Substitutions in a minibinder against a bacterial methylated-DNA--protein-cysteine methyltransferase

Target methyltransferase: MTRYIATLDSPIGPLILAADAAGALTEIEFARAHAGRFFERMERAGVTLARDAARTGTAARQLDEYFAGQRRAFDLTLAPAGTPFQLRVWEELRHIPYGTTTTYGTIAKSLGQPNASRAVGLANGANPIPIVVPCHRVVGSTGALTGFGGGLDIKAALLALESGQLGWLGLLDVAHV

Starting minibinder: MKIRRFSDGEELPITENQEKYFKKLEEAGIEPTEEIEINMLSSNGNPESLEKLFEMYLKLKKR

Here is the predicted structure of the unmutated complex.
């Protein structure tokens, strides 16, 4: 299996973008915290990595537009790998509008499994394509405390960006301030 | 992979880091609510996220 990768510089740090041979986006990785784990995971899975700006270029452009506040929805072909339940959860996440949030319980209800909030939480955290599949838009019922695979600081920054808060980039560049 | 059984009988796979933090909650006398459990599960084992969540729940217990 071959995955085509590129690194995208972003306000939230470098991102690794991965696509399949058809150019469908398969993964986004937060490289600052997780680049070594990404490469180890690919090696263990026997995945061949090839650098390719062409297959990742549309995703990179749309992500640049998103961070610039110029894009609210992604128009990308996605090919995440997961269990049938994970795939259902991730598809449901794609319906959460930009600048809004929902709860794990609401997602569970929309899947016809109203008692599966814990399983939804686990699937939400395992999202292989964060940002584009908006797992950051799912919050707990109290609204204040949520887990996020990329880290709570990144989640807070993405929500601030989407709410139109001025200075959201300053929150990410604390080390530069 | 570790399987955790929750109070309603649901069994879910959890990461080693999640298991560590569920144990830390128990050792601190913090009985997890469903929301606490969901927040721990949705962290995807991110150790920074788990530690921040644990510290916050510890502070809330002390209030």

All structures and binding effects described here were predicted by computation, and none was measured.

1. The first mutant combined Glu10Lys and Glu48Gln. In the starting binder, the initial reference, Glu10 on strand 2 formed a salt bridge with target Arg118, while Glu48 on helix 3 lay near the like-charged target Asp153. Predicted binding came out about level with the reference, which was kept. Lys10 hydrogen-bonded to the backbone of target Asn115, Gln48 grazed target Gly151, and binder Ser7 gained a hydrogen bond to Arg118. Losses and gains may have cancelled.

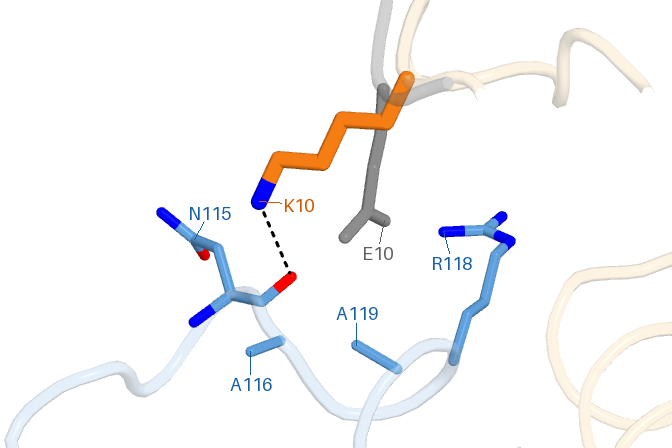
Glu10Lys beside target Asn115 and Arg118, with the old side chain gray, the new one orange and target residues blue. Only one of the repeated predictions is pictured each time, with dashes for its possible hydrogen bonds; the text counts only contacts that most of the models share.

2. Phe6Arg replaced a strand 1 ring that rested against target Arg118. The predicted consequence was weakened binding. Arg6 still touched Arg118 but put two positive charges together, and binder Asp8 and Glu10 lost their salt bridges to it. Repulsion probably disrupted this cluster.

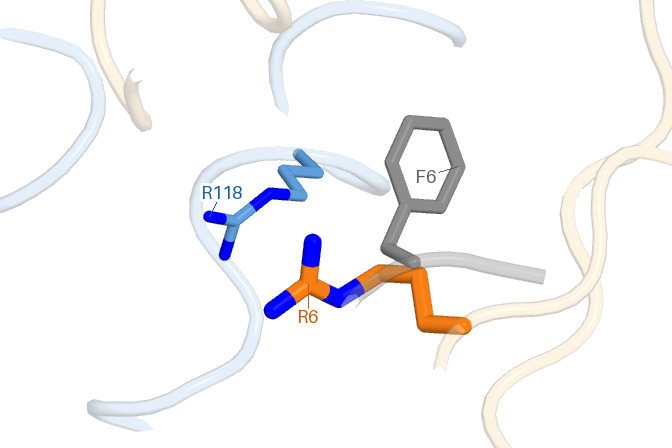
Phe6Arg beside target Arg118.

3. Ile38Leu altered a helix 2 residue nestled against target Tyr104, Ser117 and Arg118. Once it was introduced, the modelled binder became weaker. Leu38 kept those neighbours, but binder Glu34 lost its packing against Arg118, although binder Asn46 gained a hydrogen bond to target His34. Leucine's different branching may have fitted less well.

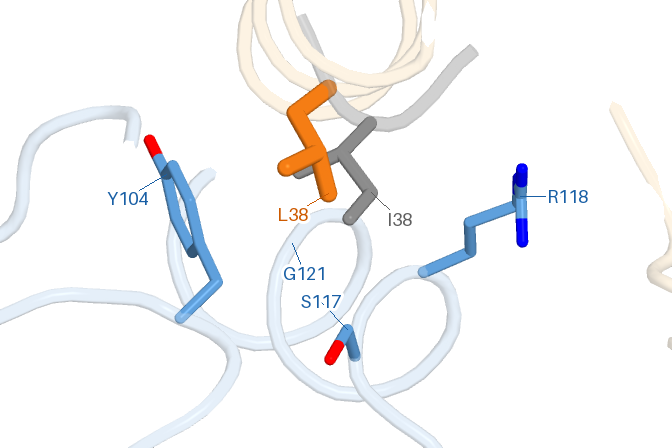
Ile38Leu among target Tyr104, Ser117 and Arg118.

4. Gln18Asp and Leu41Ile came together. Gln18 on helix 1 brushed target Leu122, while Leu41 on helix 2 lay against target Arg118 and Leu122. Relative to the reference, the pair seemed to strongly disfavor complex formation in the prediction. No reliable bound arrangement emerged, so contacts could not explain the loss or assign it to either substitution.

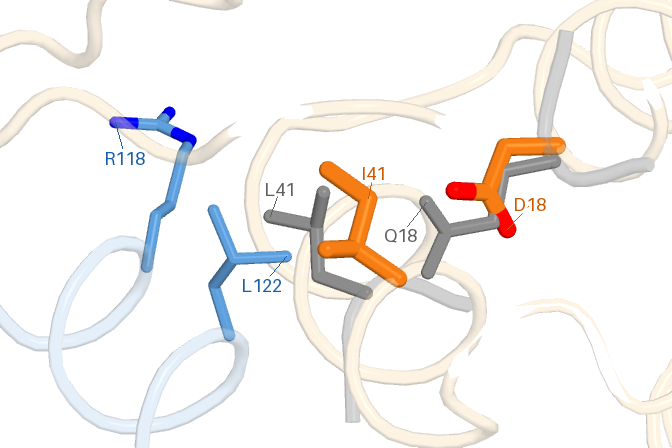
Leu41Ile and Gln18Asp, overlaid on the reference pose, near target Arg118 and Leu122.

5. Asn44Ser shortened a loop residue that touched target Gly125 and hydrogen-bonded to its backbone. This mutant was computed to bind less strongly than the reference. Ser44 kept both interactions, so the contacts left the loss unexplained.

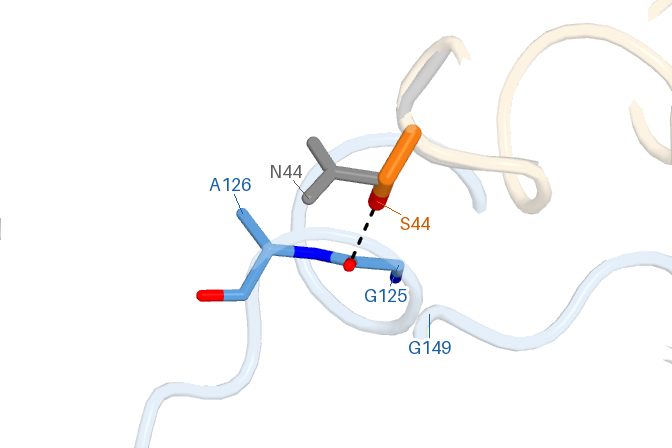
Asn44Ser near target Gly125, Ala126 and Gly149.

6. Asn39Ser was paired with Asn46Asp. Asn39 on helix 2 skimmed target Tyr104, Thr146 and Gly147, and the loop residue Asn46 hydrogen-bonded to the backbone of target Gly149. The result was a predicted gain in binding, and this mutant became the reference. Ser39 settled against Thr146 and hydrogen-bonded to the Gly147 backbone. Asp46 made a hydrogen bond to target His34 and a salt bridge to target Arg37, and binder Glu10 gained a hydrogen bond to the backbone of target Ala119. A closer fit, the new charge pair, or both may have helped.

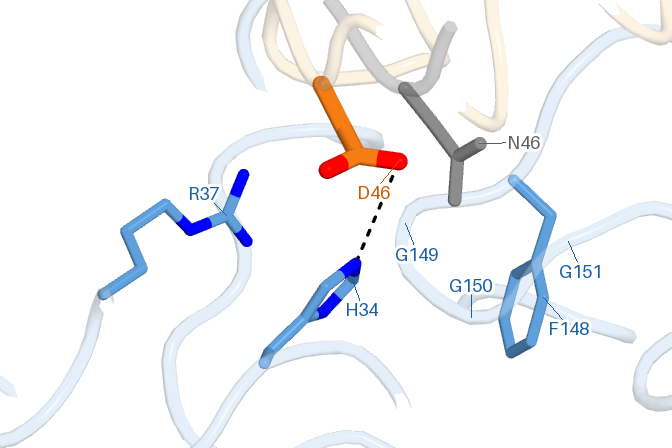
Asn46Asp with target His34, Arg37 and Gly149.

7. Glu35Ser and Ser39Arg both changed helix 2. Glu35 touched target Gly140 and Thr142, hydrogen-bonding to the latter, and Ser39 engaged target Thr146 and Gly147. The computed consequence was greatly weakened binding, with no dependable placement of the binder. Serine may have been too short for the target loop, or arginine too bulky for its site.

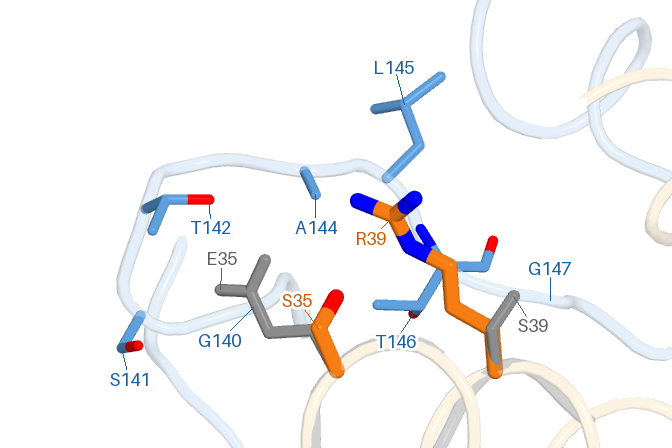
Glu35Ser and Ser39Arg, overlaid on the reference pose, near target Gly140, Thr142, Thr146 and Gly147.

8. Ser42Ala removed the hydroxyl from a helix 2 residue that touched target Gly121 and hydrogen-bonded to the backbone of target Gly147. With it in place, the binder became far weaker in the prediction and could not be positioned with confidence. So large an effect from one oxygen suggested that the hydrogen bond was an anchor.

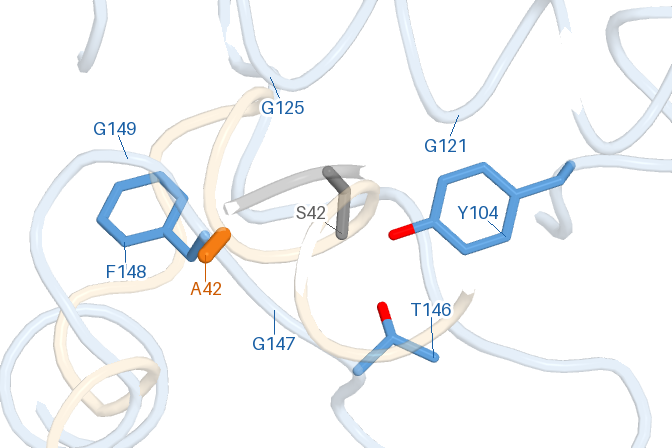
Ser42Ala, overlaid on the reference pose, near target Tyr104, Gly121 and Gly147.

9. Glu35Val and Ile38Met replaced the acid at target Gly140 and Thr142 and the branched side chain against target Tyr104, Ser117 and Arg118. Compared with the reference, they were predicted to disfavor complex formation sharply, and the bound geometry was uncertain. Valine's side chain cannot hydrogen-bond and methionine is more flexible than isoleucine, so either could have contributed.

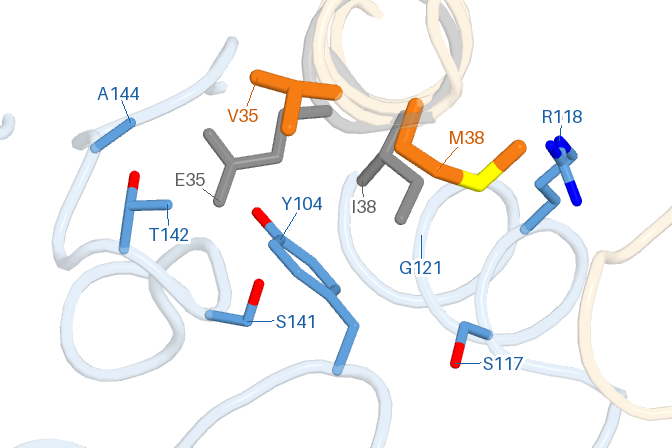
Glu35Val and Ile38Met, overlaid on the reference pose, near target Tyr104, Arg118 and Thr142.

10. Glu35Thr changed only the residue that hydrogen-bonded to target Thr142. The mutant was expected to bind far less strongly than the reference, and no trustworthy complex emerged. A short, neutral, branched side chain apparently could not stand in for the carboxylate.

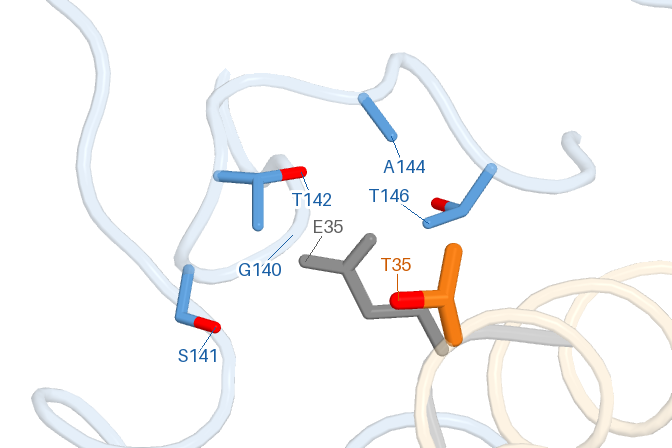
Glu35Thr, overlaid on the reference pose, near target Gly140, Ser141 and Thr142.

11. Glu35Asp shortened the same side chain, at target Gly140 and Thr142, by one carbon. Modelled binding showed a gain, making this the new reference. Asp35 touched Gly140 and hydrogen-bonded to the backbones and side chains of target Ser141 and Thr142, although binder Glu34 lost a salt bridge to target Arg118. The shorter acid probably placed its carboxylate better among the loop's amides and hydroxyls.

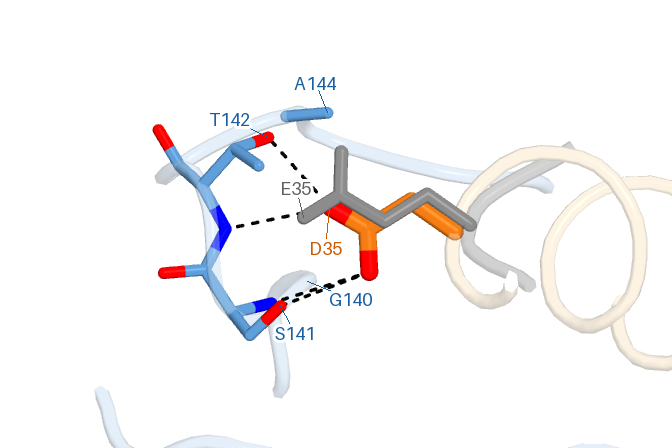
Glu35Asp with target Gly140, Ser141 and Thr142.

12. Glu10Gln accompanied Ile38Ser. Glu10 contacted target Ala116 and Ala119 and paired with target Arg118, while Ile38 lay against target Tyr104, Ser117 and Arg118. Weakened binding was the predicted consequence. Gln10 hydrogen-bonded to the backbone of target Asn115, and Ser38, still touching Tyr104, to those of Ser117 and Arg118. Binder Glu34 regained its salt bridge, but binder Asp35 lost its hydrogen bonds to target Thr142, and binder Asp46 its bridge to target Arg37. The new polar contacts may not have repaid the lost packing, though neither substitution was isolated.

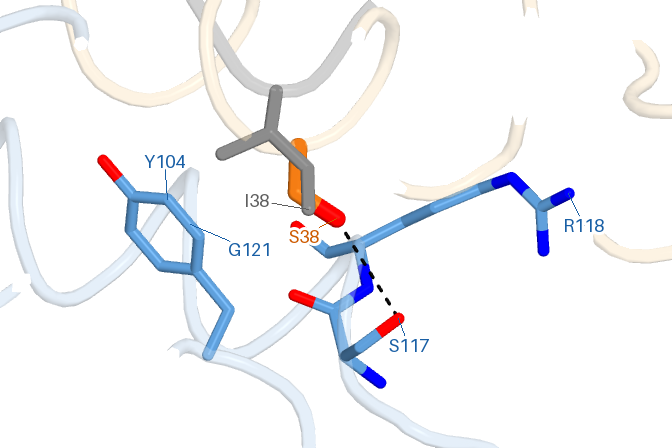
Ile38Ser among target Tyr104, Ser117 and Arg118.

13. Asp35Leu and Ser42Thr altered the residues that hydrogen-bonded to target Ser141 and Thr142 and to target Gly147, respectively. Once both were introduced, predicted binding became much weaker, with no credible bound structure. Leucine lacked the carboxylate, and threonine's extra methyl may have crowded the target backbone.

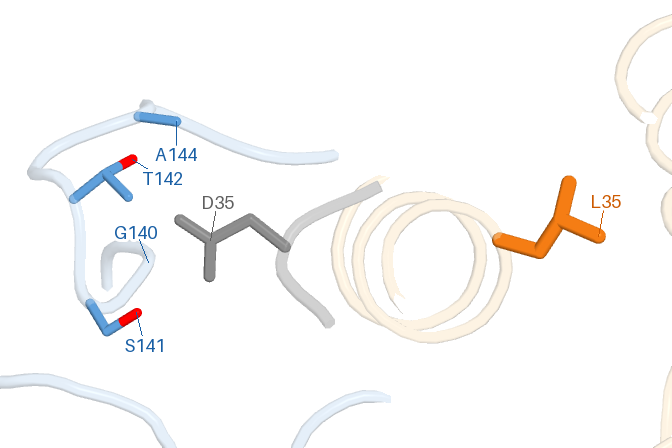
Asp35Leu, overlaid on the reference pose, near target Gly140, Ser141 and Thr142.

14. Gln18Tyr and Glu37Phe placed rings where Gln18 had brushed target Leu122 and where Glu37, on helix 2, had formed a salt bridge with target Arg118. In the model, they seemed to disfavor complex formation heavily, leaving the binder's position unresolved. Lost charge pairing and added bulk were both plausible causes.

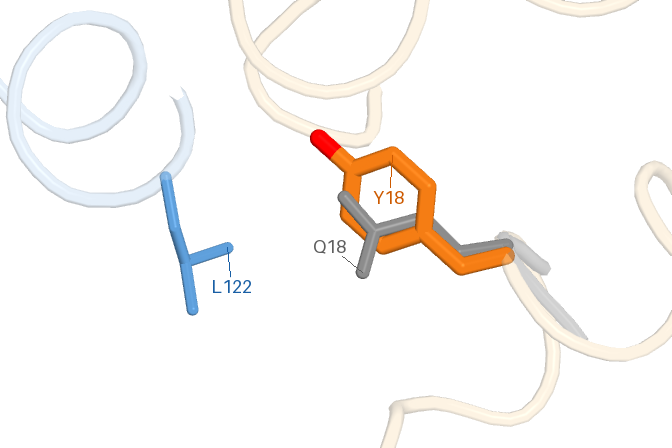
Gln18Tyr, overlaid on the reference pose, near target Leu122.

15. Ser42Ala was repeated on the reference carrying Asp35, where Ser42 still met target Gly121 and Gly147. The mutant was again computed to bind far less strongly. The binder shifted, Ala42 lay against target Tyr104, and binder Ser39 also lost its hydrogen bond to Gly147. This supported the idea that the Ser42 hydroxyl held helix 2 in place.

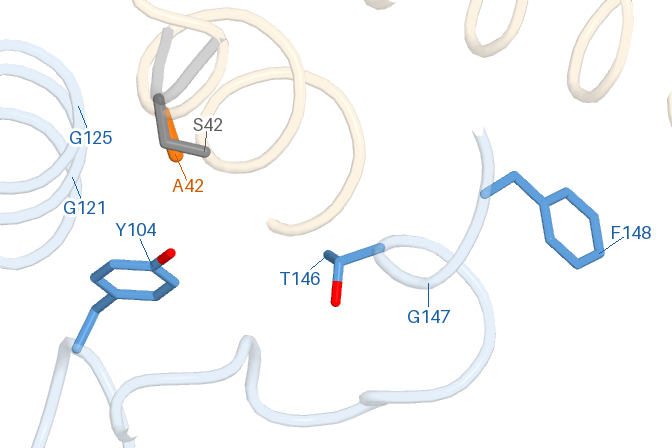
Ser42Ala with target Tyr104, Gly121 and Gly147.

16. Pro13Leu changed a strand 2 residue resting on target Leu122. The predicted result was approximate parity in binding, so the reference stayed. Leu13 only grazed Leu122 and binder Ser42 lost its packing against target Gly121, but binder Leu12 now reached Leu122, perhaps compensating.

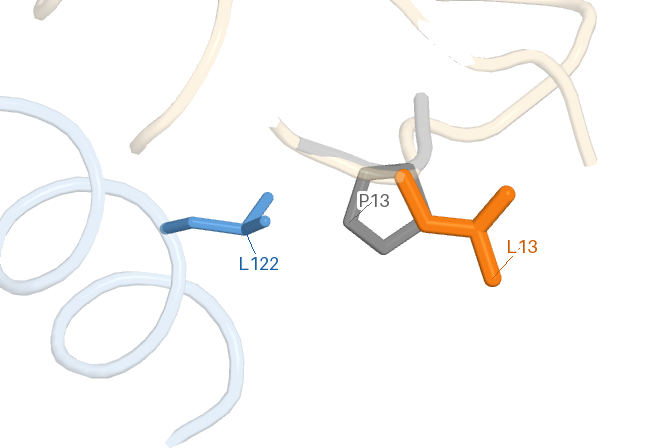
Pro13Leu beside target Leu122.

17. Glu10Ser was combined with Ser49Glu. Glu10 engaged target Ala116, Arg118 and Ala119, whereas Ser49 on helix 3 scarcely reached target Phe148 and Gly151. The modelled consequence was strengthened binding, and both substitutions were carried forward. Ser10 kept only a faint contact with Arg118, binder Asp8 now packed against that arginine, and Glu49 lay against Gly151. The new packing may have helped, but the contacts did not clearly explain a gain despite a lost salt bridge.

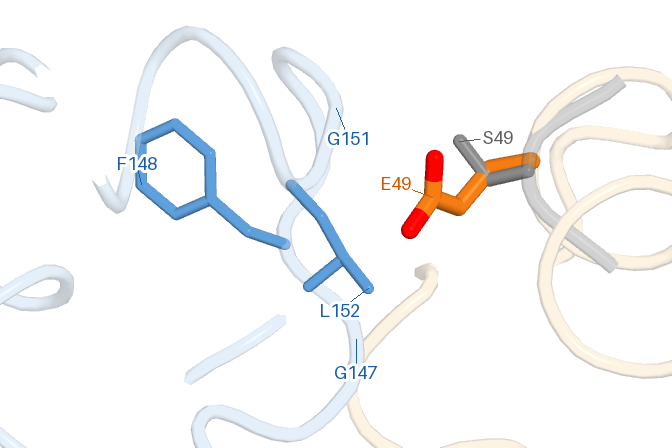
Ser49Glu near target Phe148, Gly151 and Leu152.

18. Leu12Trp and Met56Phe enlarged a strand 2 residue touching target Arg118 and Ala119 and a helix 3 residue touching target Leu152. With both introduced, the binder became far weaker in the prediction. Trp12 lay against Ala119 and target Leu122, and Phe56 made no lasting contact. Binder Ser7 and Glu34 gained polar contacts with Arg118, as did binder Glu49 with the Leu152 backbone. One or both rings probably fitted worse than the slimmer side chains.

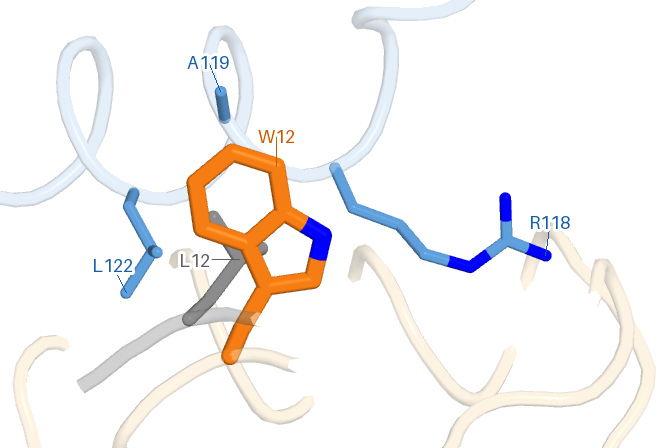
Leu12Trp with target Arg118, Ala119 and Leu122.

The best design was mutant 17, carrying Glu10Ser, Glu35Asp, Asn39Ser, Asn46Asp and Ser49Glu. It was predicted to bind far better than the start, with a confidently modelled interface.

Final minibinder: MKIRRFSDGSELPITENQEKYFKKLEEAGIEPTEDIEISMLSSNGDPEELEKLFEMYLKLKKR

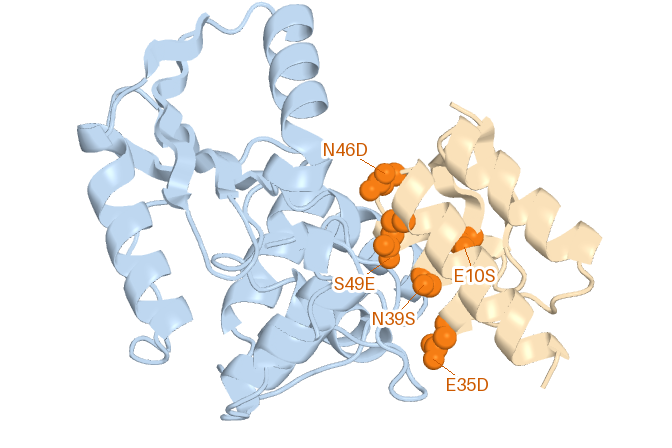
The final complex, with the target pale blue, the binder pale orange and side chains that differ from the start as orange spheres.

The predictions favored a binder anchored by helix 2. Single substitutions gave the clearest evidence: a short acid at position 35 for target Ser141 and Thr142, serine at 42 for the backbone of target Gly147, and isoleucine at 38 against target Tyr104, Ser117 and Arg118. In the following binder loop, asparagine was preferred to serine at 44. Binder Ser39 and Asp46, the latter facing target His34 and Arg37, were favored as a pair, as were Ser10 and Glu49.

Around target Arg118, the favored design kept hydrophobic Phe6, Leu12 and Leu41 and acidic Asp8 and Glu37, while the acid at 10 was dispensable. The predictions argued against arginine at binder position 6 and against losing the carboxylate at 35 or the hydroxyl at 42. Paired substitutions also cautioned, less specifically, against aromatic rings at 12 and 56 or at 18 and 37.